An aspartate sits in the middle of an acidic loop on an SH3 domain-containing protein from Ascaridoidea, and the starting antibody Fv meets it with an arginine and a histidine. Beside the loop, the target's strands offer a patch of aromatic and aliphatic side chains. The structures here are predictions, as is every verdict on binding, and nothing has been measured.

The target sequence is: MMTSSENNTSNAEHEIRNDDKTKQICRVLYDFNANADDEITIKAGDCVIIEGRINDDWLYGYTISDKSKTGRFPTTYVTQ

The starting Fv is: VH: EVQLVESGGGLVQPGGSLRLSCAASGFTIRNRFLHWVRQSPGKGLEWVARINPGKGSTRYADSVKGRFTISADTSKNTAYLQMNSLRAEDTAIYYCSRRASRRIKGLYYWGQGTLVTVSS VL: DIQMTQSPILLSASVGDRVTITCRASQDIIKVLAWYQQRTNGSPRLLIYSASSLTSGVPSRFSGSRSGTDFTLTISSLQPEDEADYYCQQSVLGPYTFGAGTKVEIK

Predicted starting complex, target first:
Amino acid sequence: MMTSSENNTSNAEHEIRNDDKTKQICRVLYDFNANADDEITIKAGDCVIIEGRINDDWLYGYTISDKSKTGRFPTTYVTQ
Amino acid sequence: EVQLVESGGGLVQPGGSLRLSCAASGFTIRNRFLHWVRQSPGKGLEWVARINPGKGSTRYADSVKGRFTISADTSKNTAYLQMNSLRAEDTAIYYCSRRASRRIKGLYYWGQGTLVTVSS
Amino acid sequence: DIQMTQSPILLSASVGDRVTITCRASQDIIKVLAWYQQRTNGSPRLLIYSASSLTSGVPSRFSGSRSGTDFTLTISSLQPEDEADYYCQQSVLGPYTFGAGTKVEIK
Repeated sequence: MMTSSENNTSNAEHEIRNDDKTKQICRVLYDFNANADDEITIKAGDCVIIEGRINDDWLYGYTISDKSKTGRFPTTYVTQ
Repeated sequence: EVQLVESGGGLVQPGGSLRLSCAASGFTIRNRFLHWVRQSPGKGLEWVARINPGKGSTRYADSVKGRFTISADTSKNTAYLQMNSLRAEDTAIYYCSRRASRRIKGLYYWGQGTLVTVSS
Repeated sequence: DIQMTQSPILLSASVGDRVTITCRASQDIIKVLAWYQQRTNGSPRLLIYSASSLTSGVPSRFSGSRSGTDFTLTISSLQPEDEADYYCQQSVLGPYTFGAGTKVEIK
């Protein structure tokens, strides 16, 4: 499923493709501060690339600003 | 050089208590998550607990929740595992471990382990 | 909890053989899977993280791959020093469960 945010003035909004799928890009709605080494901190207004869905409560992905920051964050804190 | 050294293992009767230590050197534990992992002949490797010493946050495996307490003393650069209400199935080598970085999604640094035997 | 089913339990092979160990997750763990080697009387050693990323200092004969929830560790040409136990572990969501292990022995 391909989903992108509207603003084309940000280099962070390019769609990322993998072997079988285009990765979804979502905008962060609320700040989330990591409290475990499997979580990542995300900031409202940033964009994240979704690598997958862990369960109803958690997505897994990385921030466009720093791809080395990869981990889980709450599903409801980003737009779909 | 990063090092983790476990100590405090030994023989204890069922229902007893034991406190394990993980002395860290080459890094400041305040800035890292520390994990306890145990290994027994019957179950292999089993993750036990994790602490963020800077924030004091903890997480436990269901098998030890309510009986074990992970803690840290940043002034001594040491983490602890307080084990209460010990059972035969808690018999294992206990390792202290951490990731190399947040990006490397695996436990890279390991101590030598300390043996805990729970037996009558 | 996420169950990690590892196979085979025991693998006997000759030096030079291509060896494959598999690990299946009970749910999607994306690529957040690590492989460890443990030699007799040693501590675990991280070989592979994130399914396919080789840890610094690990020989290039080791590789990892993913197909959905199925993960493989491959040793392209088994060496005598590769005789060890091997474990997979997921770390996408706590508790960070391990597979039961695979013993690799040289025949």

Numbering runs sequentially along each chain, and binder residues are marked VH or VL. That aspartate is target D37. Each variant is compared with the parent sequence, the best design up to that point.

The first variant is VH F33->Y/R99->K/K105->R. VH F33 lies against target N35, A36 and D37, VH R99 holds D37 by a salt bridge and a backbone hydrogen bond, and VH K105 bonds to the backbone of target T70. Predicted binding is reduced. The tyrosine loses N35, the lysine keeps only the salt bridge, and the arginine bonds to target Y60 instead. These small losses may add up, despite a new salt bridge from VH R50 to D37.

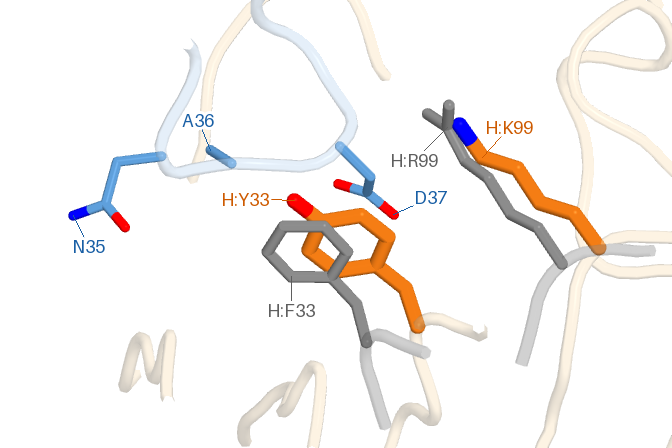
VH F33->Y and R99->K near target N35, A36 and D37, with old side chains in gray, new ones in orange and target residues in blue. Throughout, dashed lines are the polar contacts of just the one model drawn; a bond that most other predictions lack is treated as absent in the text.

VL T55->I changes a CDR-L2 residue that has no lasting contact with the target. Predicted binding is unchanged. The isoleucine makes no contact either, which probably explains the indifference.

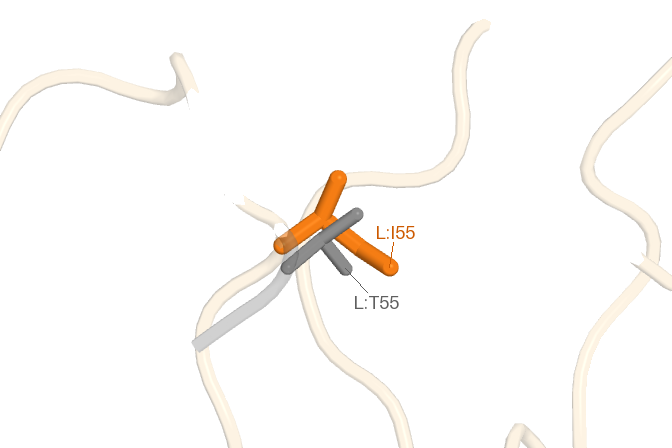
VL T55->I, with no target residue close enough to draw.

In VH N52->K/R99->N/R103->E, the original residues respectively graze target N35, grip D37 and rest on S68. The modelled interaction gets weaker. The glutamate still rests on S68 and the lysine finds no partner, while the asparagine only brushes D37. Removing the positive charge beside that aspartate is a plausible cause, although the mutations are not separated.

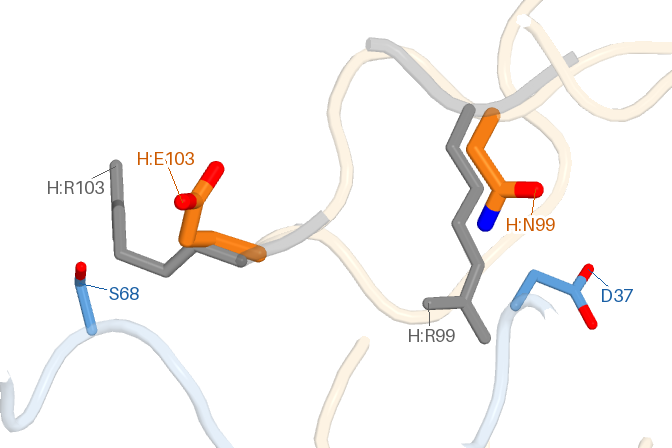
VH R103->E and R99->N with target D37 and S68.

VH K105->H replaces the CDR-H3 lysine that lies along target T70 and bonds to its backbone. This variant underperforms in silico. The histidine has no stable contact, and the pose shifts, bringing VH R102 against the similarly charged target K69. Histidine probably lacks the reach to stand in for lysine here.

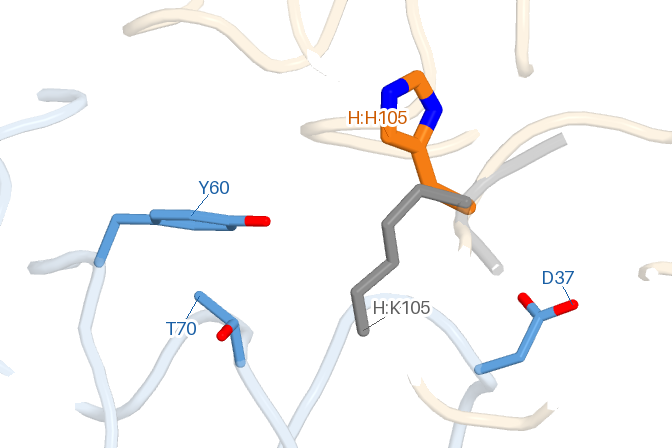
VH K105->H with target D37, Y60 and T70.

Next comes VH S57->E/K105->E with VL V32->H. The serine skims target N35, the lysine holds T70, and the valine sits against Y60. Predicted binding drops sharply, and the Fv can no longer be placed reliably. With no contacts to read, one can only suspect that added negative charge suits this acidic site poorly, or that histidine disturbs the packing on Y60.

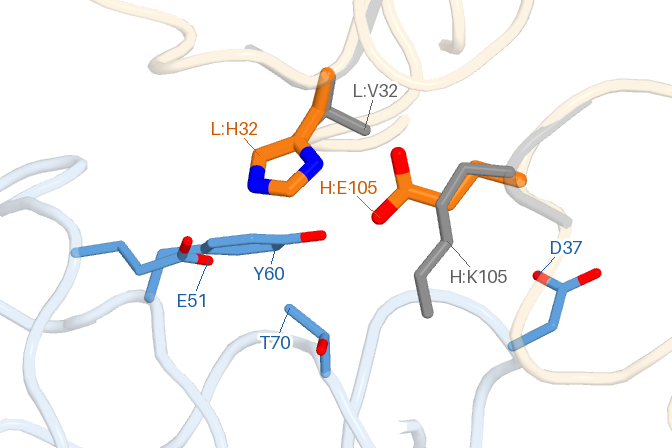
VH K105->E and VL V32->H laid onto the parent's pose, with target D37, E51, Y60 and T70.

VH S57->K with VL S91->P/Y96->I alters two serines that lightly touch target N35 and D38, respectively, and a tyrosine that leans on D38 and hydrogen bonds to it. The combination is predicted to weaken binding severely, leaving no trustworthy pose. Isoleucine cannot supply the ring or the hydroxyl, and proline may distort CDR-L3, but neither explanation is tested alone.

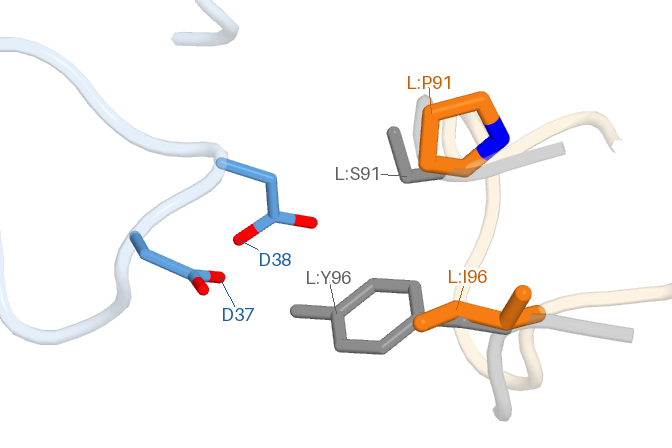
VL Y96->I and S91->P with target D37 and D38.

VH F33->L with VL S91->L/V92->I changes the ring covering target N35 to D37, the serine near D38, and a valine nestled against I54 and Y60. The modelled interaction weakens. The isoleucine preserves the valine's contacts and VL L91 makes none, but VH L33 reaches only A36. VH H35 also loses its bond to D37, and the CDR-H2 contacts rearrange. The flat phenylalanine may help seat the whole target loop.

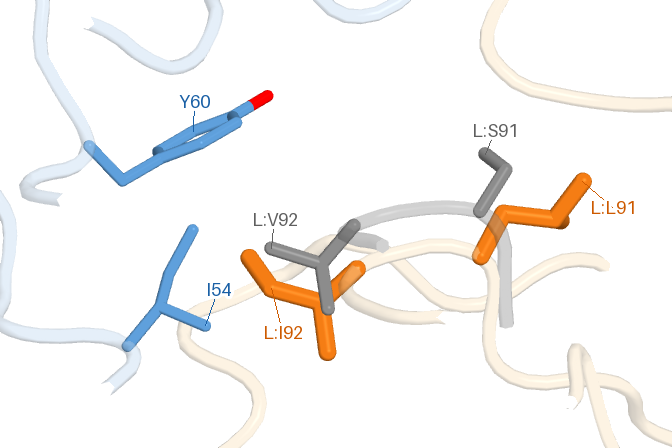
VL V92->I and S91->L with target I54 and Y60.

In VH K55->S with VL V32->M/L93->K, the outgoing lysine bonds to the backbone of target A34, the valine touches Y60, and the leucine lies against I54 and R72. This variant underperforms badly in silico, and its placement is uncertain. A lysine beside target R72 would trade hydrophobic packing for charge repulsion, though the other mutations could also contribute.

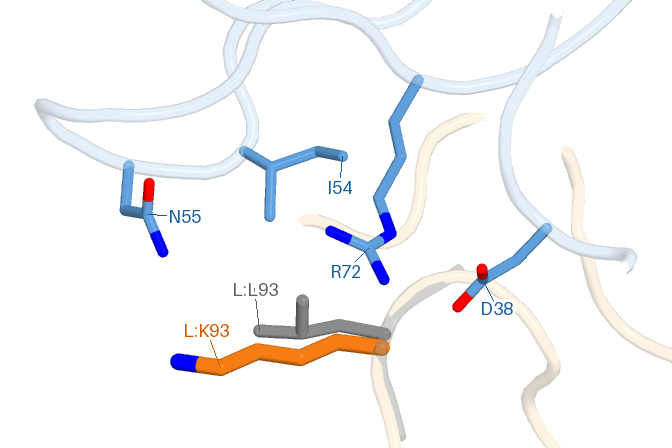
VL L93->K laid onto the parent's pose, with target D38, I54, N55 and R72.

VH G54->K/R103->E with VL K31->H replaces a glycine that has no target partner, the arginine on target S68, and a lysine that forms a salt bridge with E51. Predicted binding is improved, and this becomes the parent sequence. VH K54 makes no contact, VH E103 just brushes S68, and VL H31 grazes E51 and Y60. VH K105 gains a further hydrogen bond to T70, which may help, but the contacts do not fully explain the gain.

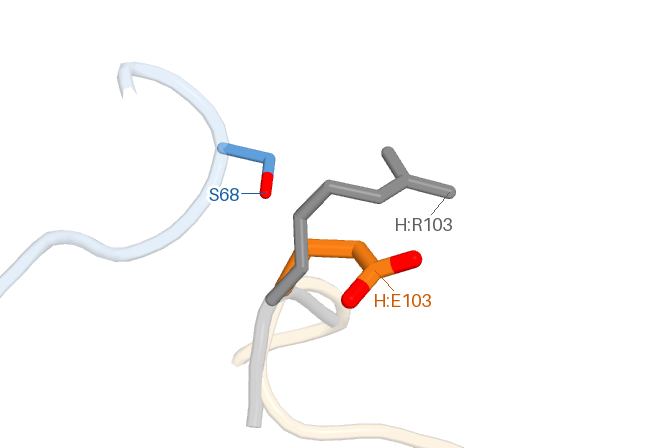
VH R103->E beside target S68.

The following variant is VH N52->R with VL V92->A/G94->R. The asparagine skims target N35, the valine rests on I54 and Y60, and the glycine's backbone bonds to D38. The modelled interaction gets much weaker. The alanine loses Y60 and scarcely reaches I54, while VL R94 ends up near target R72. VH R52 bonds to the A34 backbone and VL H31 engages E51 and Y60, but VH K55, S57 and K105 each give up a hydrogen bond. Thinner packing and repulsion are both plausible causes.

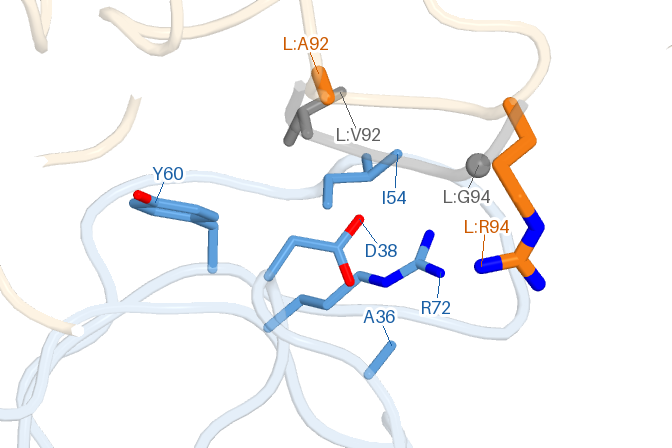
VL V92->A and G94->R with target A36, D38, I54, Y60 and R72.

VL L93->I changes the branching of a side chain that, in the current parent, lies only against target R72. It is predicted to strengthen binding and is carried forward. The isoleucine touches target I54 and W58 as well as R72. Because the mutation comes alone, the gain belongs to it, most likely through a closer fit to this hydrophobic patch.

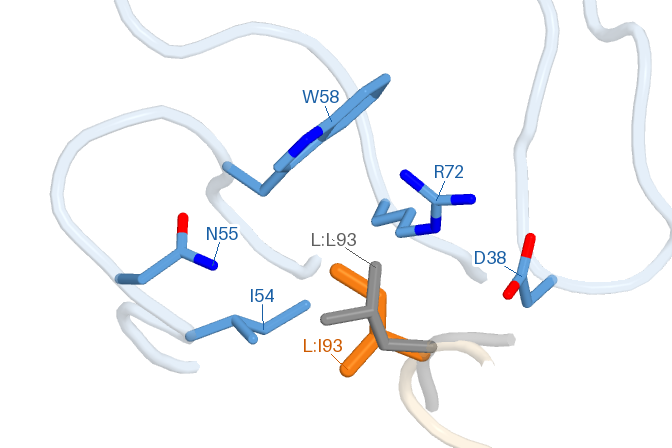
VL L93->I with target D38, I54, N55, W58 and R72.

VL G94->A adds a methyl group where the binder's backbone bonds to target D38. Predicted binding stays about level, so the parent is retained. The backbone bond survives, suggesting room for a small side chain, although VL Y96 loses a bond to target D37 and VH R59 moves near R72.

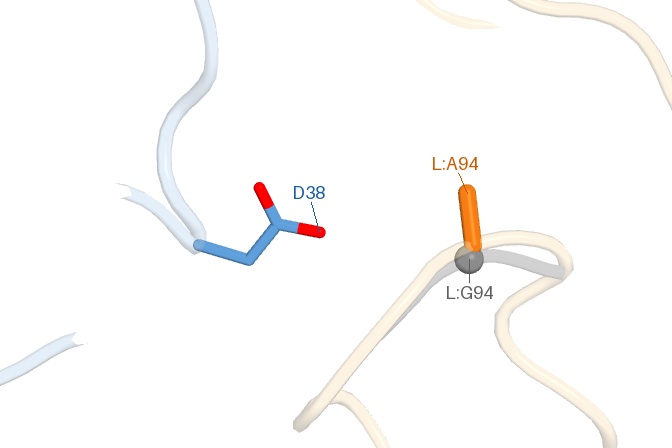
VL G94->A beside target D38.

VH K55->Y/R99->K/R102->I replaces a lysine bonded to target A34 and N35, the arginine on D37, and an arginine bonded to the E39 backbone. The variant performs much like the parent in silico and is not kept. The tyrosine only grazes N35, and the isoleucine rests on D37. This time VH K99 reproduces all of the arginine's contacts, so either positive residue appears able to serve there.

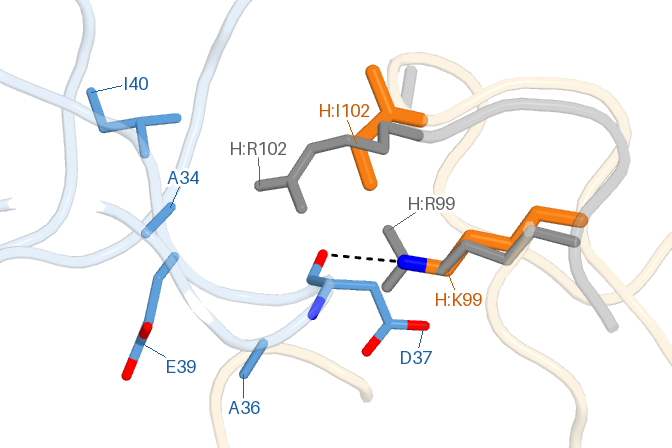
VH R102->I and R99->K with target A34, A36, D37, E39 and I40.

VH I29->L/R32->Q/S57->V combines mutations at two CDR-H1 positions that have no steady contact with one at a serine now bonded to the backbone of target N35. It outperforms the parent in silico and takes its place. The valine packs against N35, while the CDR-H1 residues still make no contact. Packing may be worth more here than the serine's bond, but indirect effects from CDR-H1 could matter too.

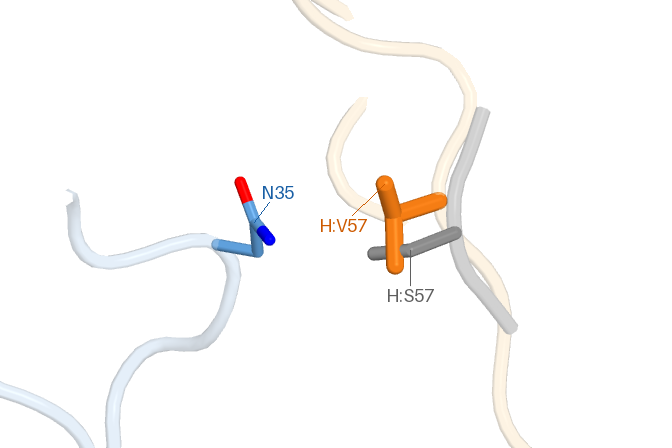
VH S57->V beside target N35.

VH K55->M/R102->I with VL Y96->F removes the side chains that hydrogen bond to target A34 and N35, to E39, and to D38, respectively. Predicted binding is essentially unchanged, and the parent stays. The methionine brushes N35, the isoleucine lies on D37, and the phenylalanine remains against D38. New salt bridges from VH R50 to D37 and D38 may offset the missing bonds.

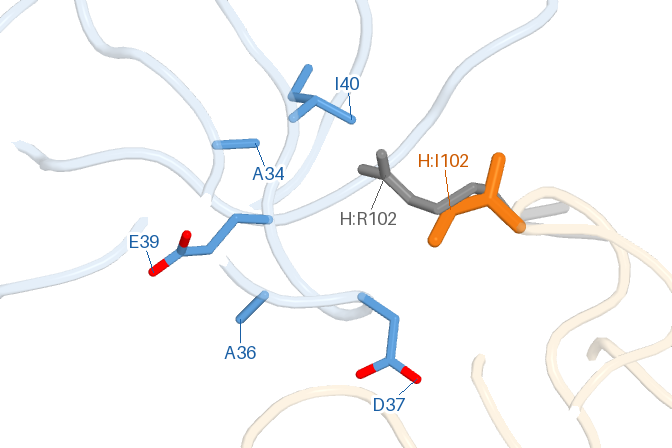
VH R102->I with target A34, A36, D37, E39 and I40.

The best design overall carries VH I29->L/R32->Q/G54->K/S57->V/R103->E and VL K31->H/L93->I. Its modelled interface is confident, and its predicted binding is far better than that of the starting Fv.

Its sequence is: VH: EVQLVESGGGLVQPGGSLRLSCAASGFTLRNQFLHWVRQSPGKGLEWVARINPKKGVTRYADSVKGRFTISADTSKNTAYLQMNSLRAEDTAIYYCSRRASREIKGLYYWGQGTLVTVSS VL: DIQMTQSPILLSASVGDRVTITCRASQDIIHVLAWYQQRTNGSPRLLIYSASSLTSGVPSRFSGSRSGTDFTLTISSLQPEDEADYYCQQSVIGPYTFGAGTKVEIK

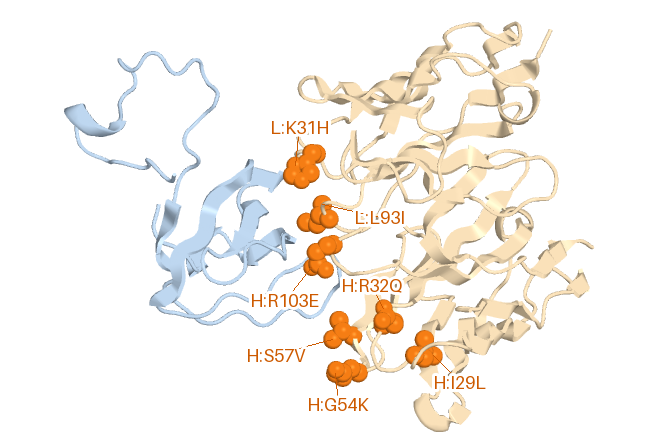
The final complex, with the target in pale blue, the binder in pale orange and side chains that differ from the start as orange spheres.

On the acidic loop, the predictions favor a positive residue at VH 99 facing target D37, supported by VH H35 and the ring of VH F33. They also favor an aromatic at VL 96 against D38, a small residue at VL 94 and, more tentatively, valine at VH 57 against N35. Lysine is the preferred side chain among those tried at VH 105, where it reaches target T70.

On the strands, the predictions favor branched hydrophobic residues: valine at VL 32 and VL 92 against target Y60, and above all isoleucine at VL 93 against I54, W58 and R72. The hydrogen bonds from VH K55 and R102 appear replaceable. Histidine at VH 105 is best avoided, and the combined variants also argue against removing the charge at VH 99, shrinking VL 92, or placing positive residues at VL 93 or 94, close to target R72.